Biochemist: The target is a putative peptidase from a viral metagenome: MGDISDNFWKSERVCKCGRHPVPYDIENLELLGMLEVARSMFGRPIIIRSWVRCPLHNVNEGGKENSAHLTGHAVDITVYRSDTRYVLEEALQKAGFTRFGEGKTFLHADCDKTKPEKVRWTY

The starting nanobody, numbered sequentially like the target, is: QVQLVESGGGLVQAGGSLRLSCAASRRPLPAYAIAWFRQAPGKEREFVAKIIWYNGATTYGDSVKGRFTISRDNAEYLVYLQMDSLKPEDTAVYYCAAGLFFLANRRPEGYYYWGQGTQVTVSS

Structure prediction before any mutation:
């Protein structure tokens, strides 16, 4: 049981630098809701690797200046197995995520309306 | 940003039926619940019914259970409230509202988007 929703905690949303508050505007709550829908469809825990990033942390991770992580509108989810990745991505798509970055050990997901939708890329 | 517009209100005799519609300006996110509330003069808004978009799960207020049915048209972004066996105490302004399903309970505070309302009047 989480403290911001049934399955997610405030500690999962904060920048890993530990110095920046989590944004609480409606758009951030919508991403949380999308994660809860995906969690329900996936049927297994969703392991957050990265969510909100401050500008310094974003640069240190190789992120772009317009990264959706800077506003908390993206998540990186830990995933190791290809079959798990397939099911996870399907759940995230059904939950409303439209942009996917395929990392070796993680999946980036966002729904940034300022960028091309229904896209997938590799790192 | 989602705009919600209610329609279908009007005057009806007790025992009659009405169907209200709520049109969303764009496809609701799967994480939204769409609900109906009603407010009679001098009273607080009362929860009527809700439907969670992604799974279609419904919840009803005790005073309308068995008489009212909430449903949705996923393709047209519409939510309906079928009201049967209407009573004079159902007279109110009916509001469509949207909020995230994990915040959207029986209280209005969990809903971020609201329509302007449609009047339903049930005469005895």
């Amino acid at each position: 049981m989480g403290d911001i929703s049934d399955n997610f905690w405030k500690s999962e949303r904060v920048c890993k630098c530990g110095r920046h508050p989590v944004p609480y505007d409606i758009e951030n709550l919508e991403l949380l809701g999308m994660l809860e829908v995906a969690r329900s469809m996936f049927g297994r825990p969703i392991i957050i690797r990265s969510w909100v990033r401050c500008p310094l942390h974003n640069v240190n991770e190789g992120g772009k200046e317009n990264s959706a992580h800077l506003t908390g509108h993206a998540v990186d989810i830990t995933v190791y197995r290809s079959d798990t990745r397939y099911v996870l991505e399907e759940a995230l798509q059904k939950a409303g995520f439209t942009r996917f970055g395929e990392g070796k050990t993680f999946l980036h997901a966002d729904c940034d309306k300022t960028k091309p939708e229904k896209v997938r890329w590799t790192y | 940003q989602v705009q919600l517009v209610e329609s279908g209100g009007g005057l009806v005799q007790a025992g009659g039926s009405l169907r209200l519609s709520c049109a969303a300006s764009r496809r609701p996110l799967p994480a939204y619940a769409i609900a109906w509330f009603r407010q009679a003069p001098g009273k607080e808004r009362e929860f009527v019914a809700k439907i969670i978009w992604y799974n279609g799960a419904t919840t009803y207020g005790d005073s309308v259970k068995g008489r009212f049915t909430i449903s949705r048209d996923n393709a047209e972004y519409l939510v309906y409230l079928q009201m049967d066996s209407l009573k004079p105490e159902d007279t109110a302004v009916y509001y469509c509202a949207a909020g995230l399903f994990f915040l959207a309970n029986r209280r209005p505070e969990g809903y971020y988007y609201w329509g302007q309302g449609t009047q339903v009047t049930v005469s005895s």

Structural biologist: All structures and binding effects here are computed predictions, not laboratory measurements.

Biochemist: Do the binder changes R27H and P28G in CDR1, with Y54F in CDR2, weaken or strengthen the predicted grip?

Structural biologist: They strengthen it, making this the incumbent, our best so far. H27 grazes target E117, while position 28 stays clear. Losing its hydroxyl, F54 gives up a hydrogen bond to target S40 and contact with M41, but keeps V37. Binder A31, F101 and F102 gain helix contacts as others lapse, so the loops may be settling differently.

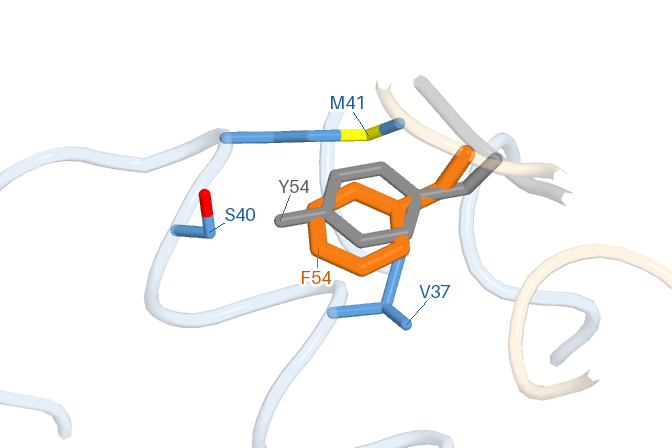
Y54F beside target V37, S40 and M41, with the old side chain gray, the new orange and the target blue. Only one of the repeated predictions is pictured each time, with dashes for its possible hydrogen bonds; the text goes by what most predictions agree on, which may be fewer bonds.

Biochemist: Good or bad for predicted binding: F54Y, with L100V and F102Y in CDR3?

Structural biologist: Very bad. Y54 recovers target S40 and M41, and Y102 hydrogen-bonds to the backbone of target L29. But the shorter V100 loses L29, keeping only E30. The new hydrogen bonds may not repay that lost hydrophobic cover.

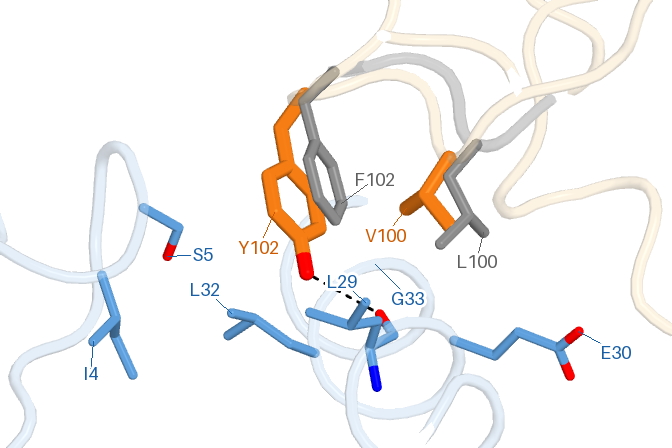
F102Y and L100V near target L29, E30, L32 and G33.

Biochemist: After H27Q, F54L and L100K, is the binder predicted to attach better?

Structural biologist: No, far less well, and no reliable pose emerges. Lysine would bring a charge where leucine covers target L29, and L54 removes the ring against target V37. Either could hurt.

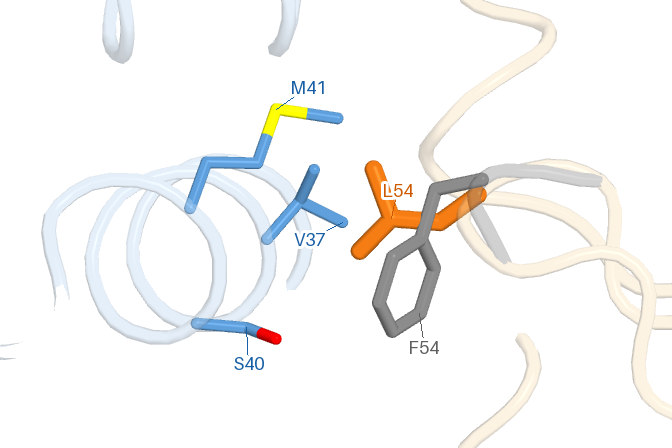
F54L near target V37, S40 and M41, with the variant overlaid on the earlier pose.

Biochemist: Is predicted binding diminished by P30T in CDR1 with F54L?

Structural biologist: Yes, greatly, and the placement is again uncertain. The incumbent's P30 rests against target A95, and proline also stiffens a loop. Losing that along with the ring at 54 may be too much.

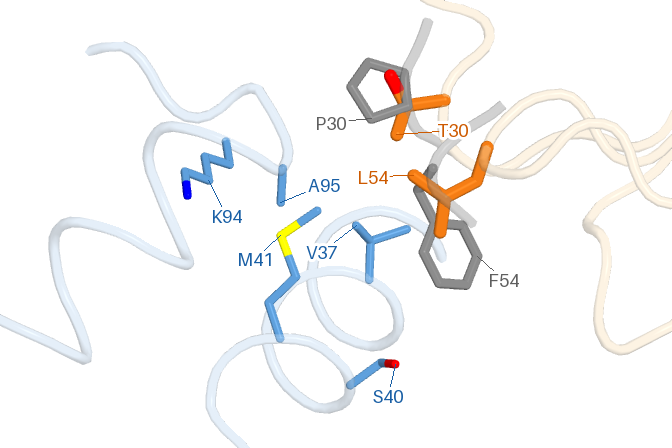
F54L and P30T near target V37, M41 and A95.

Biochemist: Classify predicted binding after I52T in CDR2, with L100I and Y112P in CDR3: increased, decreased or unchanged?

Structural biologist: Increased, and all three carry forward. I100 meets target L29 and E30 just as leucine does, and positions 52 and 112 lie off the interface. Binder H27 gains target C111, Y32 regains packing against E30, and F102 trades L29 for S5. Proline and β-branched residues may reshape the loops, though no single change can take the credit.

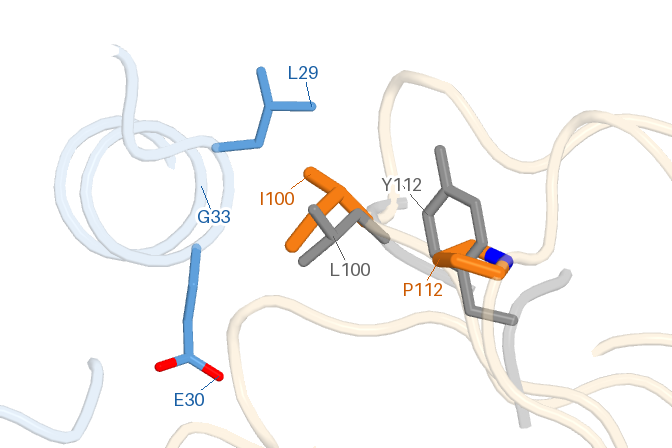
L100I and Y112P with target L29, E30 and G33.

Biochemist: Do F54L, F101S and F102Y undermine the incumbent's modelled hold?

Structural biologist: Yes, severely, leaving no trustworthy pose. In the incumbent, F54 covers target V37, S40 and M41, F101 covers E36 and V37, and F102 lies over S5, L32, G33 and E36. Removing two rings and making the third more polar probably strips too much hydrophobic contact.

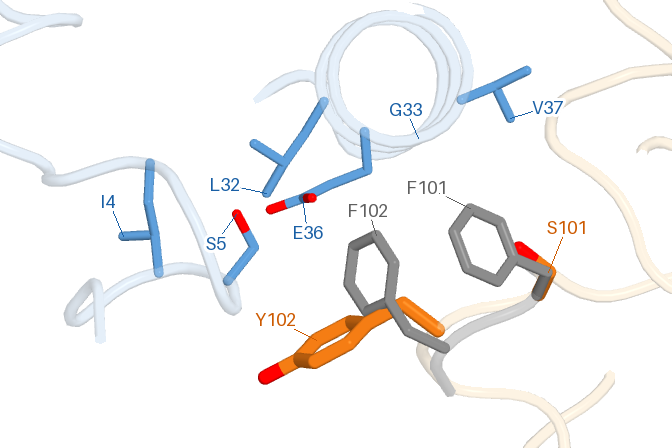
F102Y and F101S near target L32, G33, E36 and V37, with the variant overlaid on the earlier pose.

Biochemist: What do H27R, P30G and I100L do to the predicted grip?

Structural biologist: They weaken it greatly. H27's hydrogen bond to target E30 and contacts with C111 and K113 give way to an arginine near the like-charged K118. G30 only skims target A95 and its surroundings, while L100 keeps its partners. Binder R26 forms a salt bridge with target E30 but also nears K113. Repulsion and a looser loop are plausible causes.

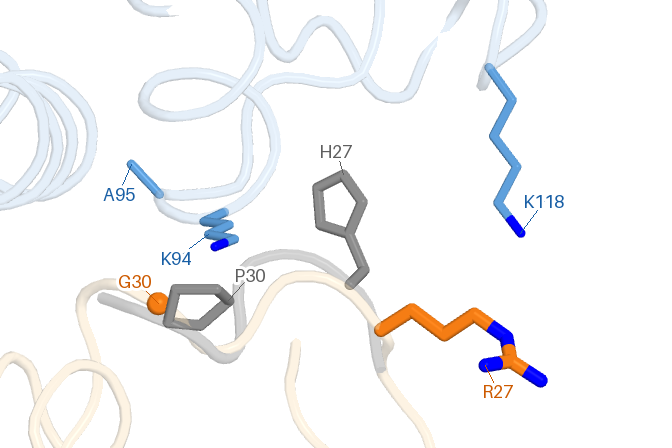
H27R and P30G near target K94, A95 and K118, with the old binder overlaid on the new pose.

Biochemist: Are F54Y and the CDR3 change G110S good or bad for predicted binding?

Structural biologist: Good, and this becomes the incumbent. Y54 keeps target V37 and M41 but leaves S40, with no hydrogen bond there. S110, like the glycine, stays off the target. Serine might steady the loop, but the contacts don't explain the gain.

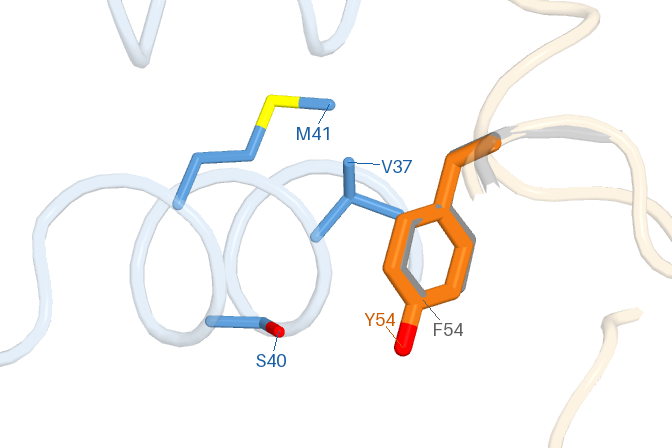
F54Y beside target V37, S40 and M41.

Biochemist: With H27E, Y54F and I100M, does the modelled binder attach better?

Structural biologist: No, much less well, with no dependable placement. The incumbent's H27 hydrogen-bonds to the backbone of target C111 and leans on K113, and glutamate cannot donate such a bond. Methionine is also floppier than isoleucine against target L29. F54 serves in earlier incumbents, so it is a weaker suspect.

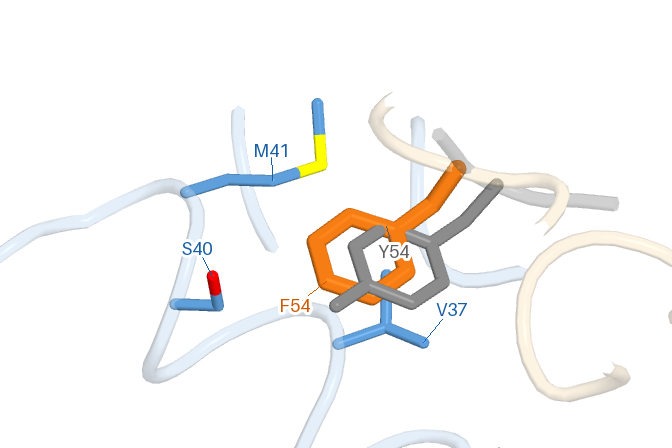
Y54F beside target V37, S40 and M41.

Biochemist: Is predicted binding diminished in the variant with R26Q in CDR1, I100L and F101T?

Structural biologist: Yes, diminished. Position 26 remains out of contact and L100 retains target L29 and E30. But T101 loses the ring's whole footprint on target G33, E36 and V37, presumably because it is too short. Binder A31 also leaves target G33, and L103 leaves L29.

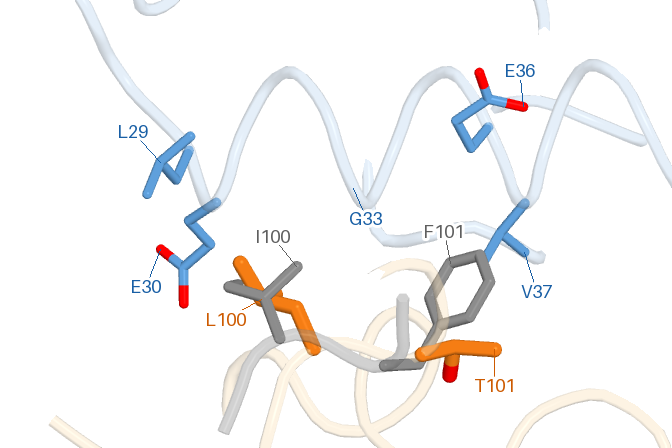
I100L and F101T near target L29, E30, G33, E36 and V37.

Biochemist: How would you classify predicted binding after R26D, H27Y and A31M, all in CDR1?

Structural biologist: Sharply decreased. D26 engages nothing, and Y27 loses target C111 and K113. M31 adds target E30 to alanine's G33 and M34, but touching more needn't mean fitting better. Alanine may suit this close approach to the helix.

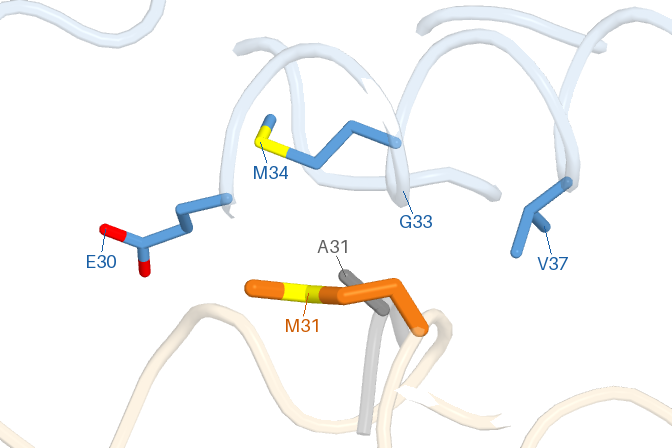
A31M against target E30, G33, M34 and V37.

Biochemist: Do H27R, I100L and the CDR3 change R106T undermine predicted binding?

Structural biologist: Yes, badly. R27 keeps target K113 and gains a salt bridge with E117, but loses the C111 backbone bond. An exposed salt bridge may be poor compensation. Position 106 stays clear and L100 keeps its partners, yet binder F102 exchanges target S5 and E36 for G33, and L103 leaves L29.

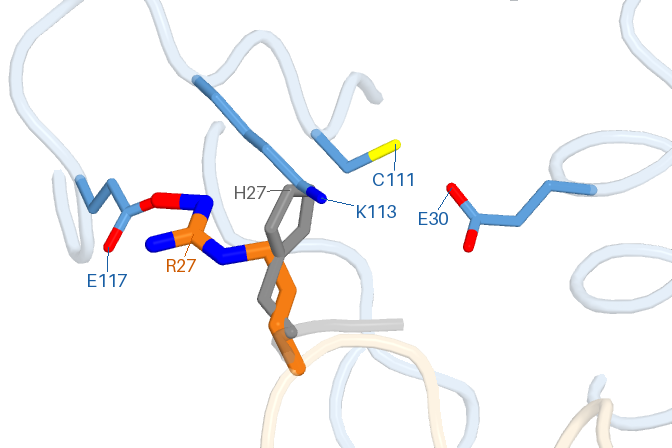
H27R among target E30, C111, K113 and E117.

Biochemist: Do Y54F, I100L and F102Y strengthen or weaken the predicted grip?

Structural biologist: They weaken it greatly, and the binder has no convincing pose. F54 and L100 coexist in an earlier incumbent, which casts suspicion on Y102. Its hydroxyl may fit poorly among target S5, L32 and E36, though this step doesn't isolate it.

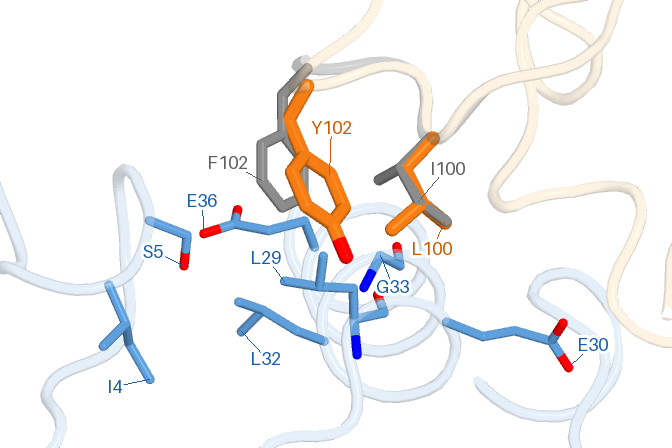
F102Y and I100L near target S5, L29, L32 and E36, with the variant overlaid on the earlier pose.

Biochemist: Good or bad in the predictions: R26K, P30L and, in CDR3, L103V?

Structural biologist: Very bad. K26 stays clear, and L30 still meets target A95 but lacks proline's rigidity. The shorter V103 no longer reaches target L29, and binder H27 loses K113. Both loops may be less well seated.

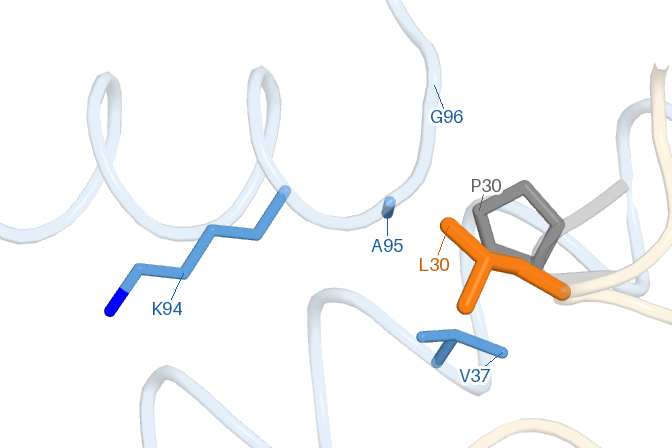
P30L near target V37, K94, A95 and G96.

Biochemist: Is attachment expected to improve after A31L, Y32L and F101G?

Structural biologist: No, it is far poorer, and no pose is credible. Leucine cannot make binder Y32's hydrogen bond to target E30, glycine removes the ring over G33, E36 and V37, and the bulkier residue at 31 may crowd G33 and M34.

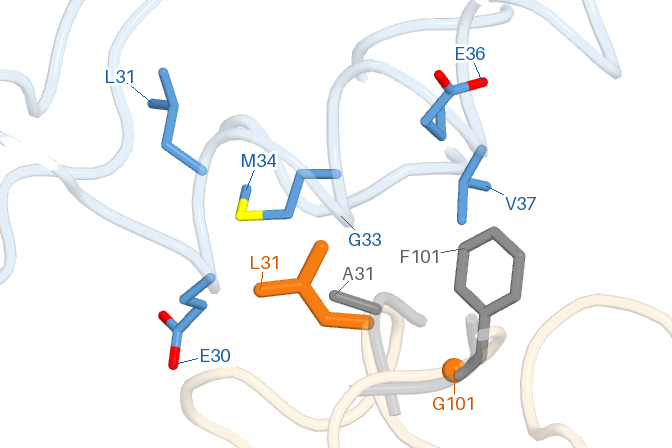
A31L and F101G near target G33, M34, E36 and V37, with the variant overlaid on the earlier pose.

Biochemist: Do G28D, P30A and F101G diminish predicted binding?

Structural biologist: Yes. G28 just brushes target E30 and M34, whereas D28 forms a salt bridge with K113 while sitting near the like-charged E30. Binder H27 loses K113. A30 keeps target A95, but G101 touches nothing consistently, and that missing ring probably contributes.

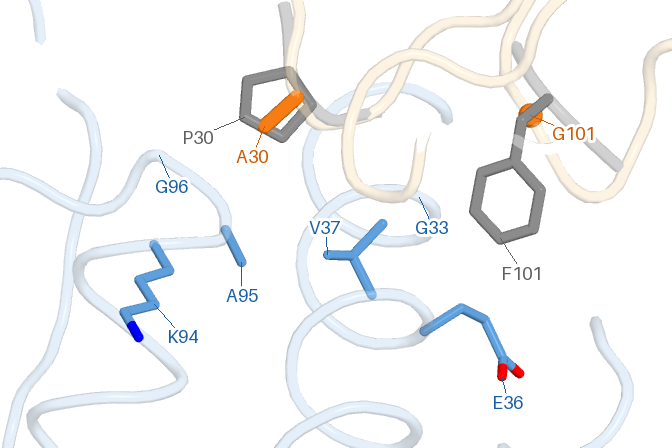
P30A and F101G near target G33, E36, V37 and A95.

Biochemist: Is predicted binding increased, decreased or unchanged by H27R, G28P and I100L?

Structural biologist: Decreased. R27 swaps the bond to target C111 for a backbone hydrogen bond with K113, and P28 sits more fully against target E30 and M34. L100 keeps its partners, but binder F102 trades target E36 for G33 and L103 loses L29. As in other steps pairing R27 with L100, CDR3 seems to shift unfavorably.

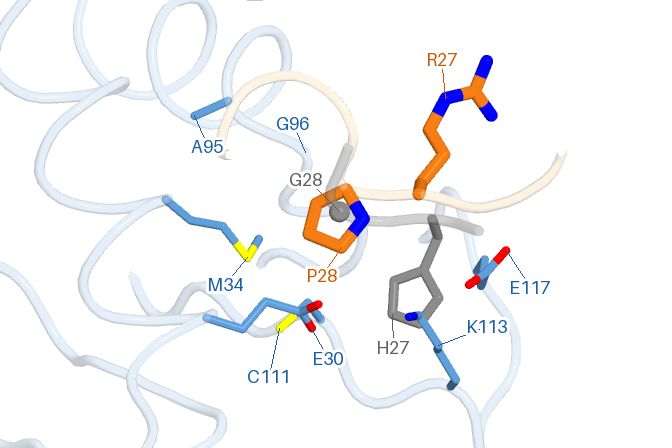
H27R and G28P near target E30, M34, C111 and K113.

Biochemist: Do P30G and A31H undermine the incumbent's predicted fit?

Structural biologist: Yes, severely. G30 loses target A95 and only grazes V37, while H31 adds E30 to G33 and M34. Binder Y54 gains a hydrogen bond to target S40, but H27, Y32 and F101 all shed contacts. A looser, bulkier CDR1 probably sits less snugly.

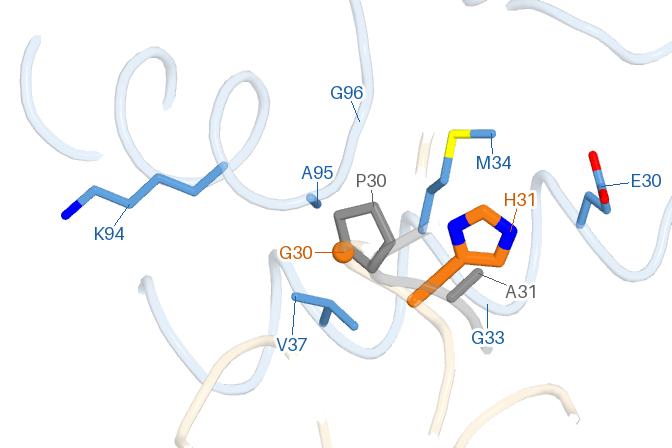
A31H and P30G near target E30, G33, M34, V37 and A95.

Biochemist: Which design is best overall?

Structural biologist: The incumbent from the F54Y and G110S step, with a confidently modelled interface and far better predicted binding than the start. It carries R27H, P28G, I52T, L100I, G110S and Y112P, with tyrosine restored at 54: QVQLVESGGGLVQAGGSLRLSCAASRHGLPAYAIAWFRQAPGKEREFVAKITWYNGATTYGDSVKGRFTISRDNAEYLVYLQMDSLKPEDTAVYYCAAGIFFLANRRPESYPYWGQGTQVTVSS

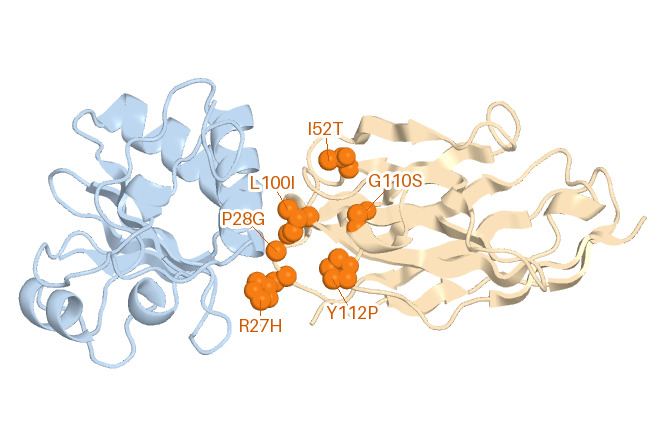
The whole final complex, target pale blue and binder pale orange, with side chains that differ from the start as orange spheres.

Biochemist: What does this target want from a binder?

Structural biologist: The predictions favor hydrophobic cover along the target helix from L29 to M41. That means isoleucine at binder 100 and leucine at 103 against L29, phenylalanines at 101 and 102 around L32 to V37, and an aromatic ring at 54 over V37. In CDR1, they favor histidine at 27 beside target C111 and K113, proline at 30 against A95, a small alanine at 31 facing G33, and tyrosine at 32 hydrogen-bonding to E30.

They disfavor variants that shrink F101, add a hydroxyl to F102, put leucine at 54, replace P30 or enlarge A31, and new salt bridges do not rescue designs that lose other contacts. Because the changes come in groups, each preference is an inference.